The binder covers a patch of an AlpA family phage regulatory protein from bacteria, a surface made of helices and the loops beside them, including the end of the chain. The binder is a 115-residue nanobody (VHH), numbered sequentially along its chain and not by an antibody scheme.

Target sequence: MNKTEATPTAQSQTSISSAPRLDTAGIAALLGCTRQHVTSRLTKRVDFPKPFINVSRRIRYWRTSDVRAWMGKAK

Starting nanobody: QVQLVESGGGLVQAGGSLRLSCAASGFTVRSNNMYWYRQAPGKEREWVAAIYKNGGSTEYADSVKGRFTISRDNAKNTVYLQMNSLKPEDTAVYYCYVYVDEQYWGQGTQVTVSA

Predicted structure:
């Protein structure tokens, strides 16, 4: 019981898509795919938006609006 | 194969209501994040609402928050968009969207809100 309540339900899922920025876990949550799919495939696509904060491999953030716009493009 | 079929669009007066449906096949709605987008004439397609897999939490663009409600019926494999207090600015083609290894769109359903 305590472990489940301490599990980051509030931290990981509901706040990510309303946040102004996303890391790779946030992109995964927004798309409904794995973080590994994001890091190994999506962020390597030429058409995928570039991070607007790119300090290091561990500190990279995308604007949520840019990711949503990419999702909304016709294929 | 993944398919999305929207329905329920039409002409409605400002202040009115409309409910859109998105019938899905080839995947399970419960297990995938589902989205509504819309595209007004001369504008880019914009996100409207999301319903997230499993727990079904929801999220909305600021322009529709409080007026639109996304929901799903997992037994019917269908997603809905209830649109209340409609404004002429809501006039657009509304699309259902899912990402299942790649992106899929429905054909769209036209919503026209007259002043």
């Amino acid at each position: 019981m305590n472990k489940t309540e301490a599990t980051p339900t509030a931290q990981s899922q509901t706040s990510i898509s309303s946040a102004p920025r996303l890391d790779t876990a946030g992109i995964a949550a927004l798309l409904g795919c794995t973080r590994q799919h994001v890091t190994s495939r999506l962020t390597k696509r030429v058409d995928f938006p570039k991070p607007f904060i790119n300090v290091s491999r561990r500190i990279r953030y995308w604007r949520t609006s840019d990711v949503r716009a990419w999702m909304g493009k016709a294929k | 194969q993944v398919q999305l079929v929207e329905s329920g669009g039409g002409l409605v007066q400002a202040g009115g209501s409309l409910r859109l449906s998105c019938a899905a096949s080839g995947f399970t709605v419960r297990s995938n994040n589902m989205y509504w987008y819309r595209q007004a004439p001369g504008k880019e397609r914009e996100w409207v609402a999301a319903i997230y897999k499993n727990g079904g939490s929801t999220e909305y663009a600021d322009s529709v928050k409080g007026r639109f409600t996304i929901s799903r019926d997992n037994a019917k494999n269908t997603v809905y968009l209830q649109m209340n207090s409609l404004k002429p600015e809501d006039t657009a083609v509304y699309y259902c969207y899912v990402y299942v290894d790649e992106q899929y769109w429905g054909q769209g359903t036209q919503v026209t809100v007259s002043a």

All the structures and binding changes here are computed predictions, not experimental observations. Each mutant is built on the current lead, meaning the best design so far, and compared with it.

## Mutant 1: Y52T

Binder Y52 sits in CDR2. The model cannot place the starting nanobody on the target with confidence, so this tyrosine has no assignable contacts. The Y52T change decreases the binder's predicted affinity, and it is dropped. The placement stays uncertain. Threonine is much shorter and may offer too little surface, but no contacts back that up.

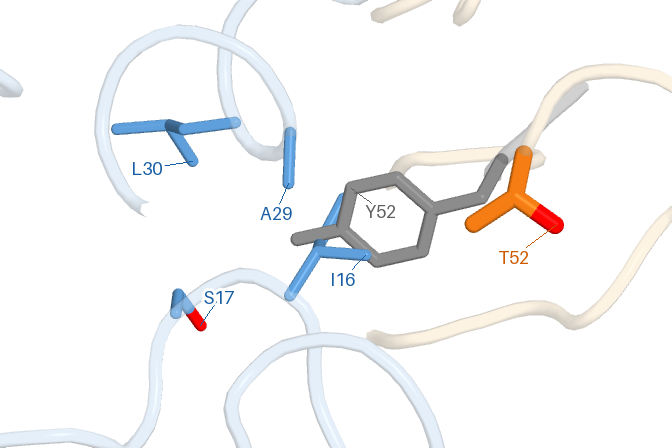
Y52T near target I16, S17, A29 and L30, with the old side chain in gray, the new one in orange and target residues in blue. The close-ups each come from a single predicted structure, whose polar contacts are dashed; the description keeps to bonds found in a majority of the models.

## Mutant 2: S57G

Binder S57, also in CDR2, likewise has no known partner. S57G yields a binder predicted to grip about as firmly as the current lead. Removing the side chain allows more backbone flexibility, but the docking remains unsettled, and serine stays.

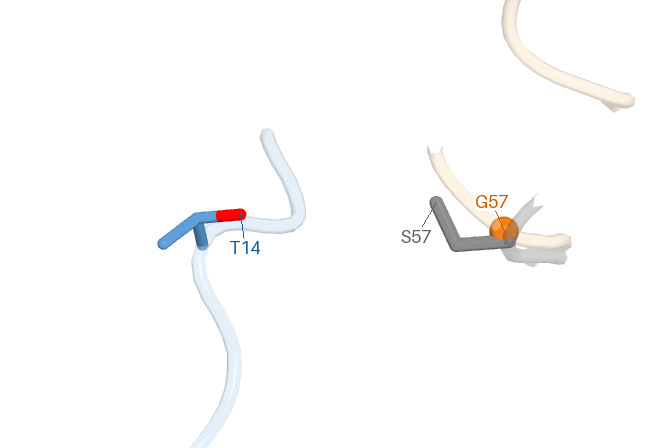
S57G with target T14.

## Mutant 3: D101H

Binder D101 is an acidic CDR3 residue whose contacts cannot be assigned. The computed verdict on D101H is that binding holds steady. Trading a negative charge for a mostly neutral ring does not resolve how the proteins meet, and the mutation is left behind.

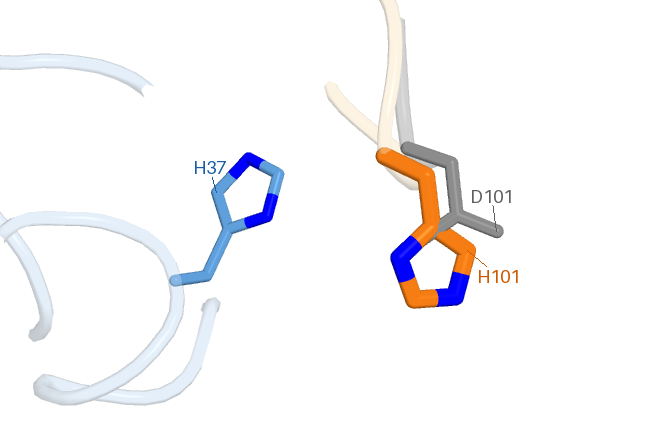
D101H with target H37.

## Mutant 4: Y52R

Binder Y52, still without defined partners, now becomes arginine. Judged against the current lead, the predicted effect is neutral, so tyrosine stays. There is again no reliable complex to inspect. Since arginine is tolerated and threonine is not, side-chain length may matter more here than aromaticity.

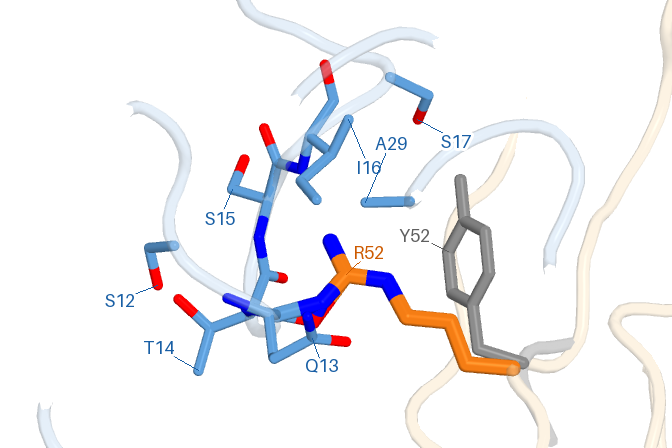
Y52R with target residues S12 through S17 and A29.

## Mutant 5: N33W+Y97D

This mutant changes binder N33 in CDR1 and Y97 in CDR3, neither with assignable contacts. The N33W+Y97D variant loses affinity in the model and is discarded. Its placement is also uncertain. One mutation adds a bulky ring and the other a charge, and either or both could be responsible.

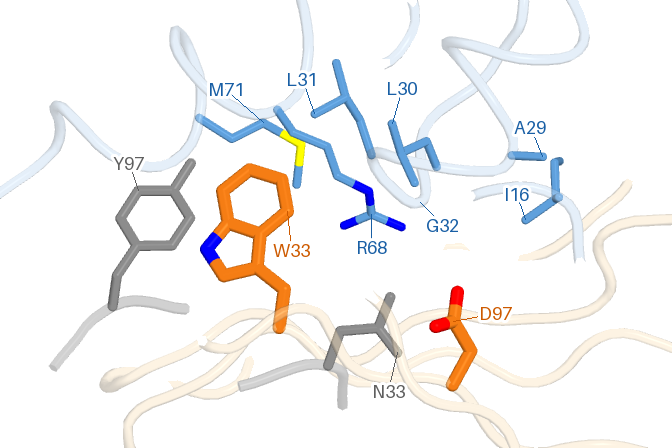
N33W+Y97D with target I16, A29, L30, L31, G32, R68 and M71.

## Mutant 6: D101G

Binder D101, its partners still unknown, is stripped to glycine. Predicted affinity turns out essentially unchanged, and the current lead stands. No dependable binding mode appears. With both histidine and glycine tolerated, the aspartate seems to contribute little in this background.

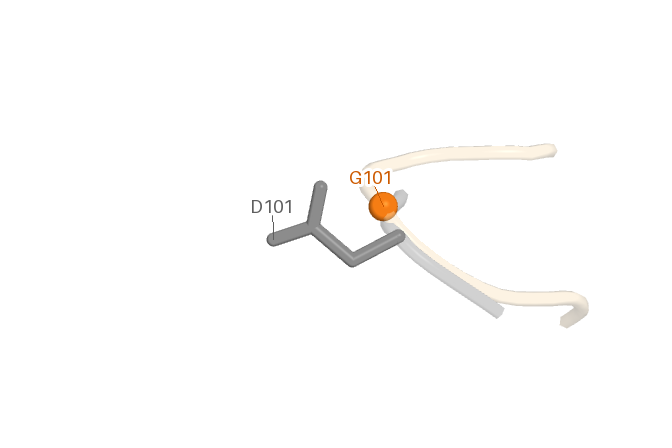
D101G, with no target residue close enough to draw.

## Mutant 7: Q103F

Binder Q103 is a polar CDR3 residue, also without a defined partner. The Q103F change greatly increases predicted affinity, and this mutant becomes the current lead.

The model now settles on a binding mode, with F103 against target L31, W70, M71 and A74. These nonpolar residues bring two separate stretches of the target's sequence together into one patch. A phenyl ring can cover such a patch without burying any polar atoms, which probably explains why it anchors the complex.

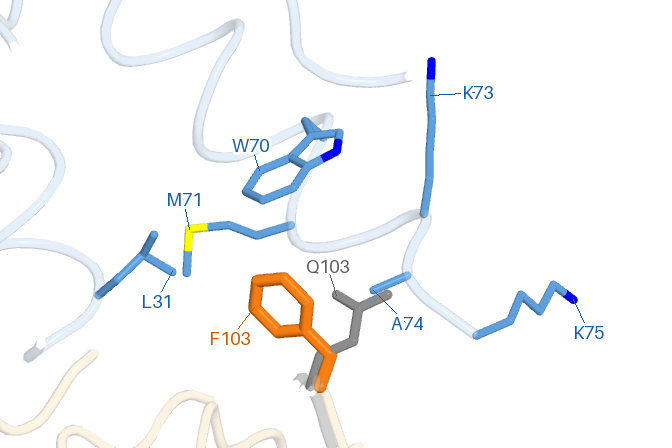
Q103F with target L31, W70, M71, K73, A74 and K75.

## Mutant 8: V100I

Binder V100 in CDR3 makes no persistent contact with the target. V100I yields a binder expected to hold on about as firmly as the current lead, and it is not kept. Isoleucine finds no partner either. The nanobody shifts, and binder E59 and F103 lose their packing on target I16 and L31, respectively, at no evident net cost.

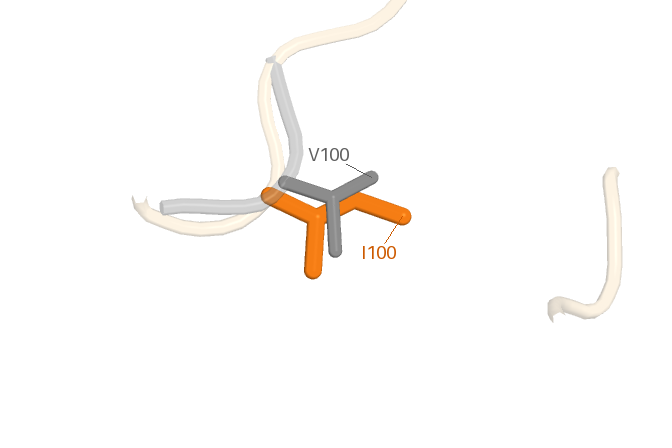
V100I, with no target residue within drawing range.

## Mutant 9: F103W

Binder F103 rests on target L31, W70, M71 and A74. With F103W, the modelled verdict is worse binding, so phenylalanine stays.

Tryptophan keeps W70 and A74 but misses L31 and M71. Binder Y99 picks up target C33, while binder Y52 leaves target I16 and binder K53 loses its hydrogen bond to the target G32 backbone. The larger ring probably cannot sit in the patch the same way, and the disturbance seems to reach CDR2.

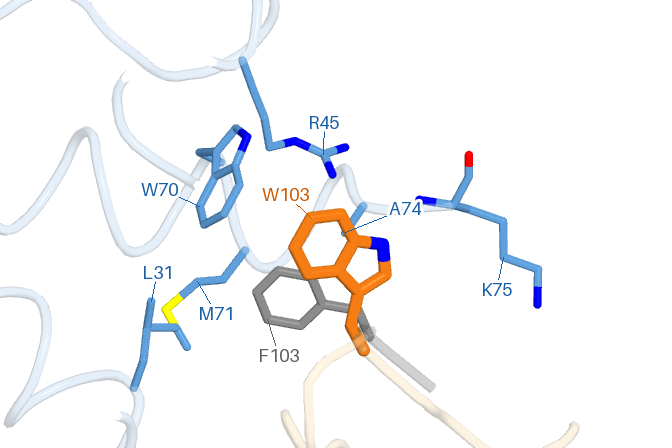
F103W with target L31, R45, W70, M71, A74 and K75.

## Mutant 10: K53L

Binder K53 in CDR2 hydrogen-bonds to the backbone of target G32. The predicted effect of K53L is a reduction in binding, and the mutation is rejected.

Leucine only grazes G32. Binder Y52 and E59 also come off target I16, and E59 loses a hydrogen bond to the target S17 backbone. Lysine can donate a hydrogen bond to an exposed backbone carbonyl and leucine cannot, so this polar link may help hold CDR2 in place.

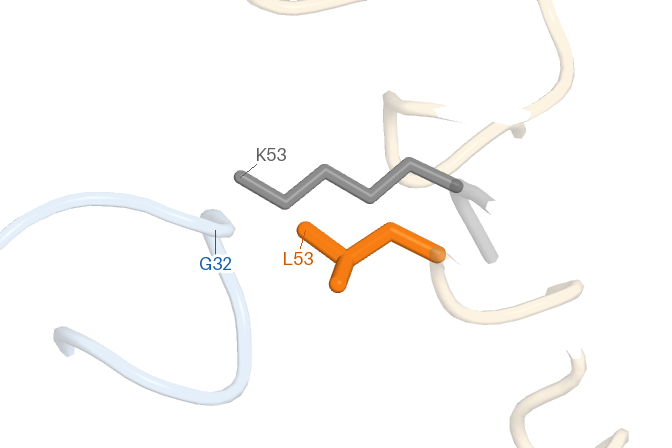
K53L with target G32.

## Mutant 11: Y97I

Binder Y97 lies against target G72 and hydrogen-bonds to its backbone. The Y97I variant gains predicted affinity and takes over as the current lead, now carrying Y97I+Q103F.

Isoleucine makes no lasting target contact, and binder E59 loses its packing on target I16, so the contacts do not explain the gain. One possibility is that a smaller residue lets the surrounding binder surface sit more comfortably against the target.

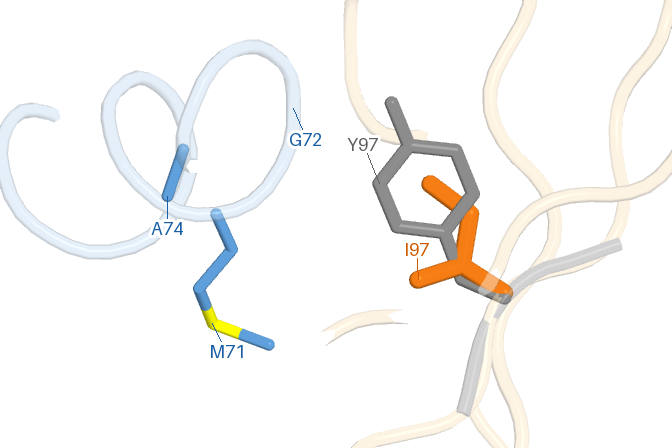
Y97I with target M71, G72 and A74.

## Mutant 12: F103Q

This mutation restores the original glutamine where binder F103 covers target L31, W70, M71 and A74. Computed affinity comes out lower, and F103 is retained.

Glutamine still touches W70 and M71 and hydrogen-bonds to the W70 backbone, but it gives up L31 and A74. Binder Y99 gains contact with target W70 and M71, while the salt bridge from binder E44 to target K73 disappears. The new hydrogen bond apparently cannot make up for poorer coverage of a nonpolar patch.

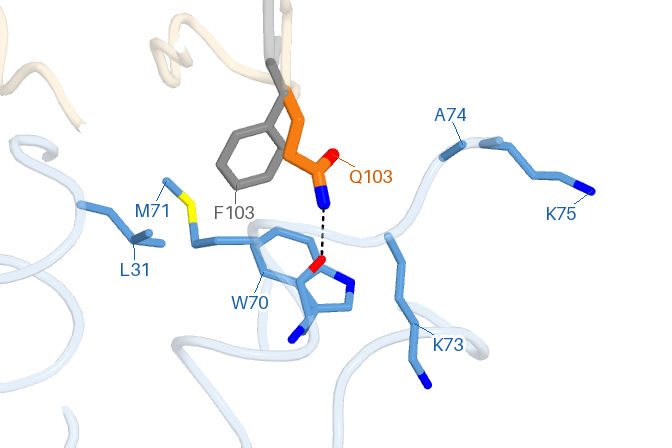
F103Q with target L31, W70, M71, K73, A74 and K75.

## Mutant 13: S57P+Y99L

Binder S57 has no regular target partner, whereas binder Y99 in CDR3 packs against target L31 and H37 and hydrogen-bonds to H37. Together, S57P+Y99L decrease predicted affinity, and neither is carried forward.

Proline stays out of contact, and leucine keeps only L31. Losing H37 is a plausible cause, since leucine has neither tyrosine's reach nor its hydroxyl. Proline could also strain CDR2, however, and this pair cannot separate the effects.

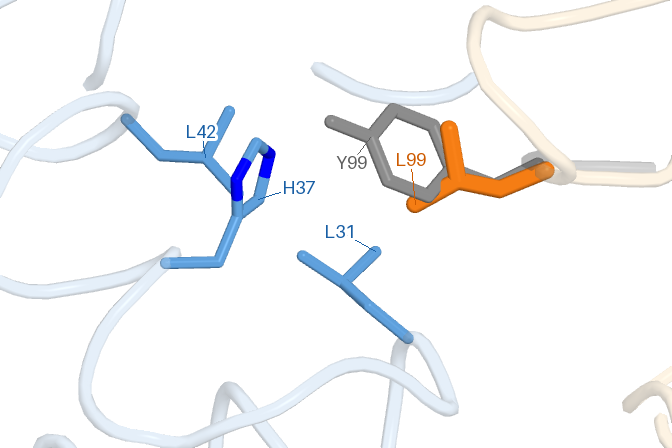
Y99L with target L31, H37 and L42.

## Mutant 14: N54D+V100I

Neither binder N54 in CDR2 nor V100 in CDR3 touches the target consistently. N54D+V100I gives a binder with about the same predicted grip as the current lead, and both mutations are set aside. The new residues also stay off the target, which may be why an added charge and a little extra bulk go unnoticed.

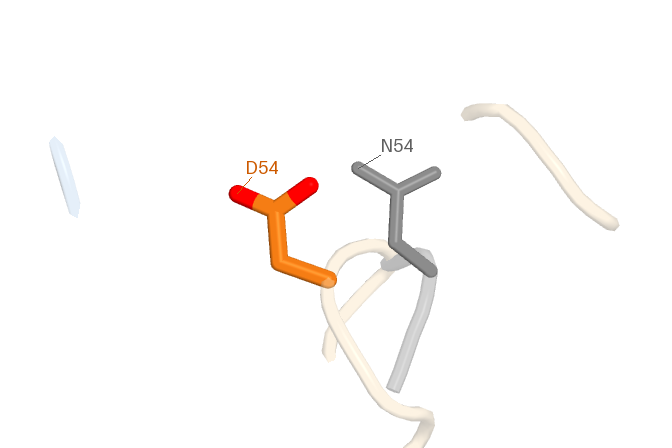
N54D, with no target residue near enough to show.

## Mutant 15: S57Q+F103V

Binder S57 lacks a stable contact, while F103 sits on target L31, W70, M71 and A74. The computed verdict on S57Q+F103V is roughly steady binding, so the current lead stays.

Glutamine finds no partner, and valine reaches only W70 and A74. The nanobody repositions, with binder Y99 gaining target W70 and binder E102 forming a salt bridge to target R45. These additions may offset the lost packing. Position 103 therefore need not be aromatic, at least alongside S57Q.

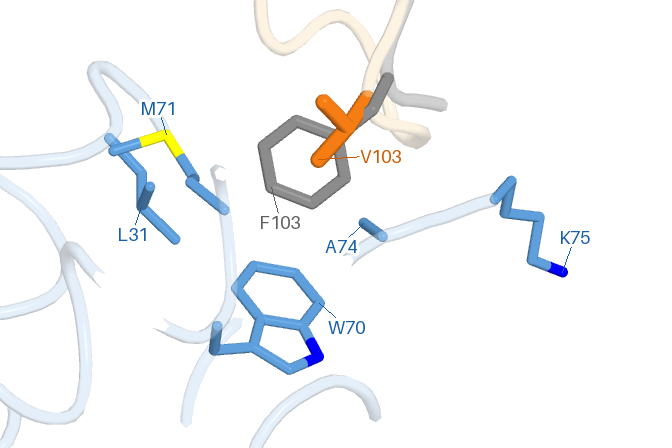
F103V with target L31, W70, M71, A74 and K75.

## Mutant 16: S57R+I97T

Binder S57 and I97 both lack persistent target contacts. The predicted effect of S57R+I97T is an improvement, and both mutations enter the current lead.

Arginine just brushes target S15, and threonine makes no consistent contact. The binder shifts, bringing its Y99 against target C33 and giving its framework residue W105 a hydrogen bond to the target A74 backbone. The gain may come from this reseating, but neither mutation can be credited alone.

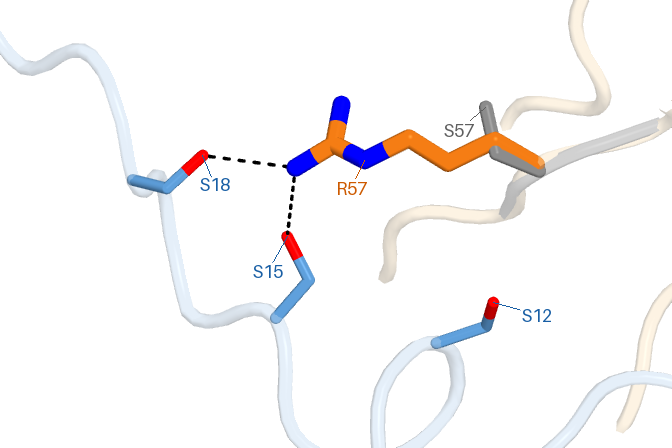
S57R with target S12, S15 and S18, the old binder laid onto the new pose.

## Mutant 17: N33A

Binder N33 hydrogen-bonds to the backbone of target A29 and L30. The N33A variant loses a great deal of predicted affinity, and asparagine stays.

Alanine makes only glancing contact with target L30 and L31, and new packing between binder Y99 and target L42 does not compensate. A29 and L30 lie near the end of a helix, where backbone carbonyls often lack partners. An asparagine amide can satisfy them and a methyl group cannot, which likely explains the large loss.

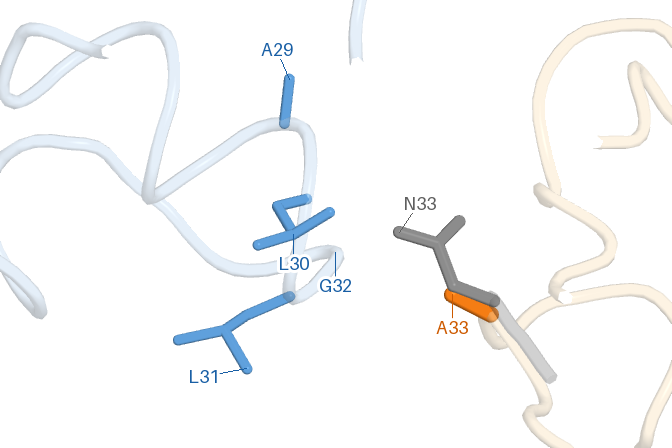
N33A with target A29, L30, L31 and G32.

## What the predictions favor

The best design overall is mutant 16, which differs from the start by S57R+Y97T+Q103F. It has a confidently modelled interface and far better predicted binding than the starting nanobody.

Final sequence: QVQLVESGGGLVQAGGSLRLSCAASGFTVRSNNMYWYRQAPGKEREWVAAIYKNGGRTEYADSVKGRFTISRDNAKNTVYLQMNSLKPEDTAVYYCTVYVDEFYWGQGTQVTVSA

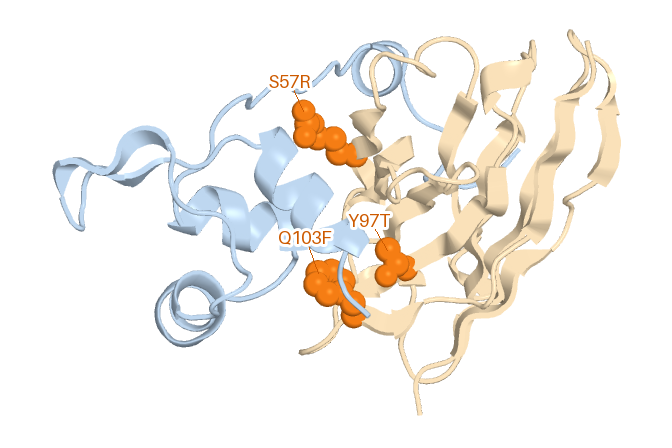
The whole final complex, with the target in pale blue, the binder in pale orange and side chains that differ from the start as orange spheres.

The predictions favor a medium-sized hydrophobic side chain at binder position 103, over target L31, W70, M71 and A74. Phenylalanine is best supported, with valine tolerated in one double mutant. They also favor hydrogen-bond donors facing the target backbone, above all binder N33 at A29 and L30, and also binder K53 at G32. Binder Y99 combines packing on target L31, C33 and H37 with a hydrogen bond to H37, although it is never mutated alone.

Several binder residues contribute contacts but go untested. Y35 hydrogen-bonds to the target L30 backbone and packs on M71. Framework Y37, R45, W47 and W105 cover target R68, M71, G72 and A74 between them, and binder E59 forms a salt bridge with target R68.

Binder position 97 does better in the model with isoleucine than tyrosine, and threonine paired with R57 does better still. Binder Y52 rests on target L30 in the final complex, and the early mutants tentatively favor a long side chain there. The changes tried at binder positions 54, 100 and 101 make little predicted difference. The model argues against tryptophan or glutamine at 103, threonine at 52, the pairs N33W+Y97D and S57P+Y99L, and especially nonpolar replacements that remove the backbone hydrogen bonds from 33 or 53.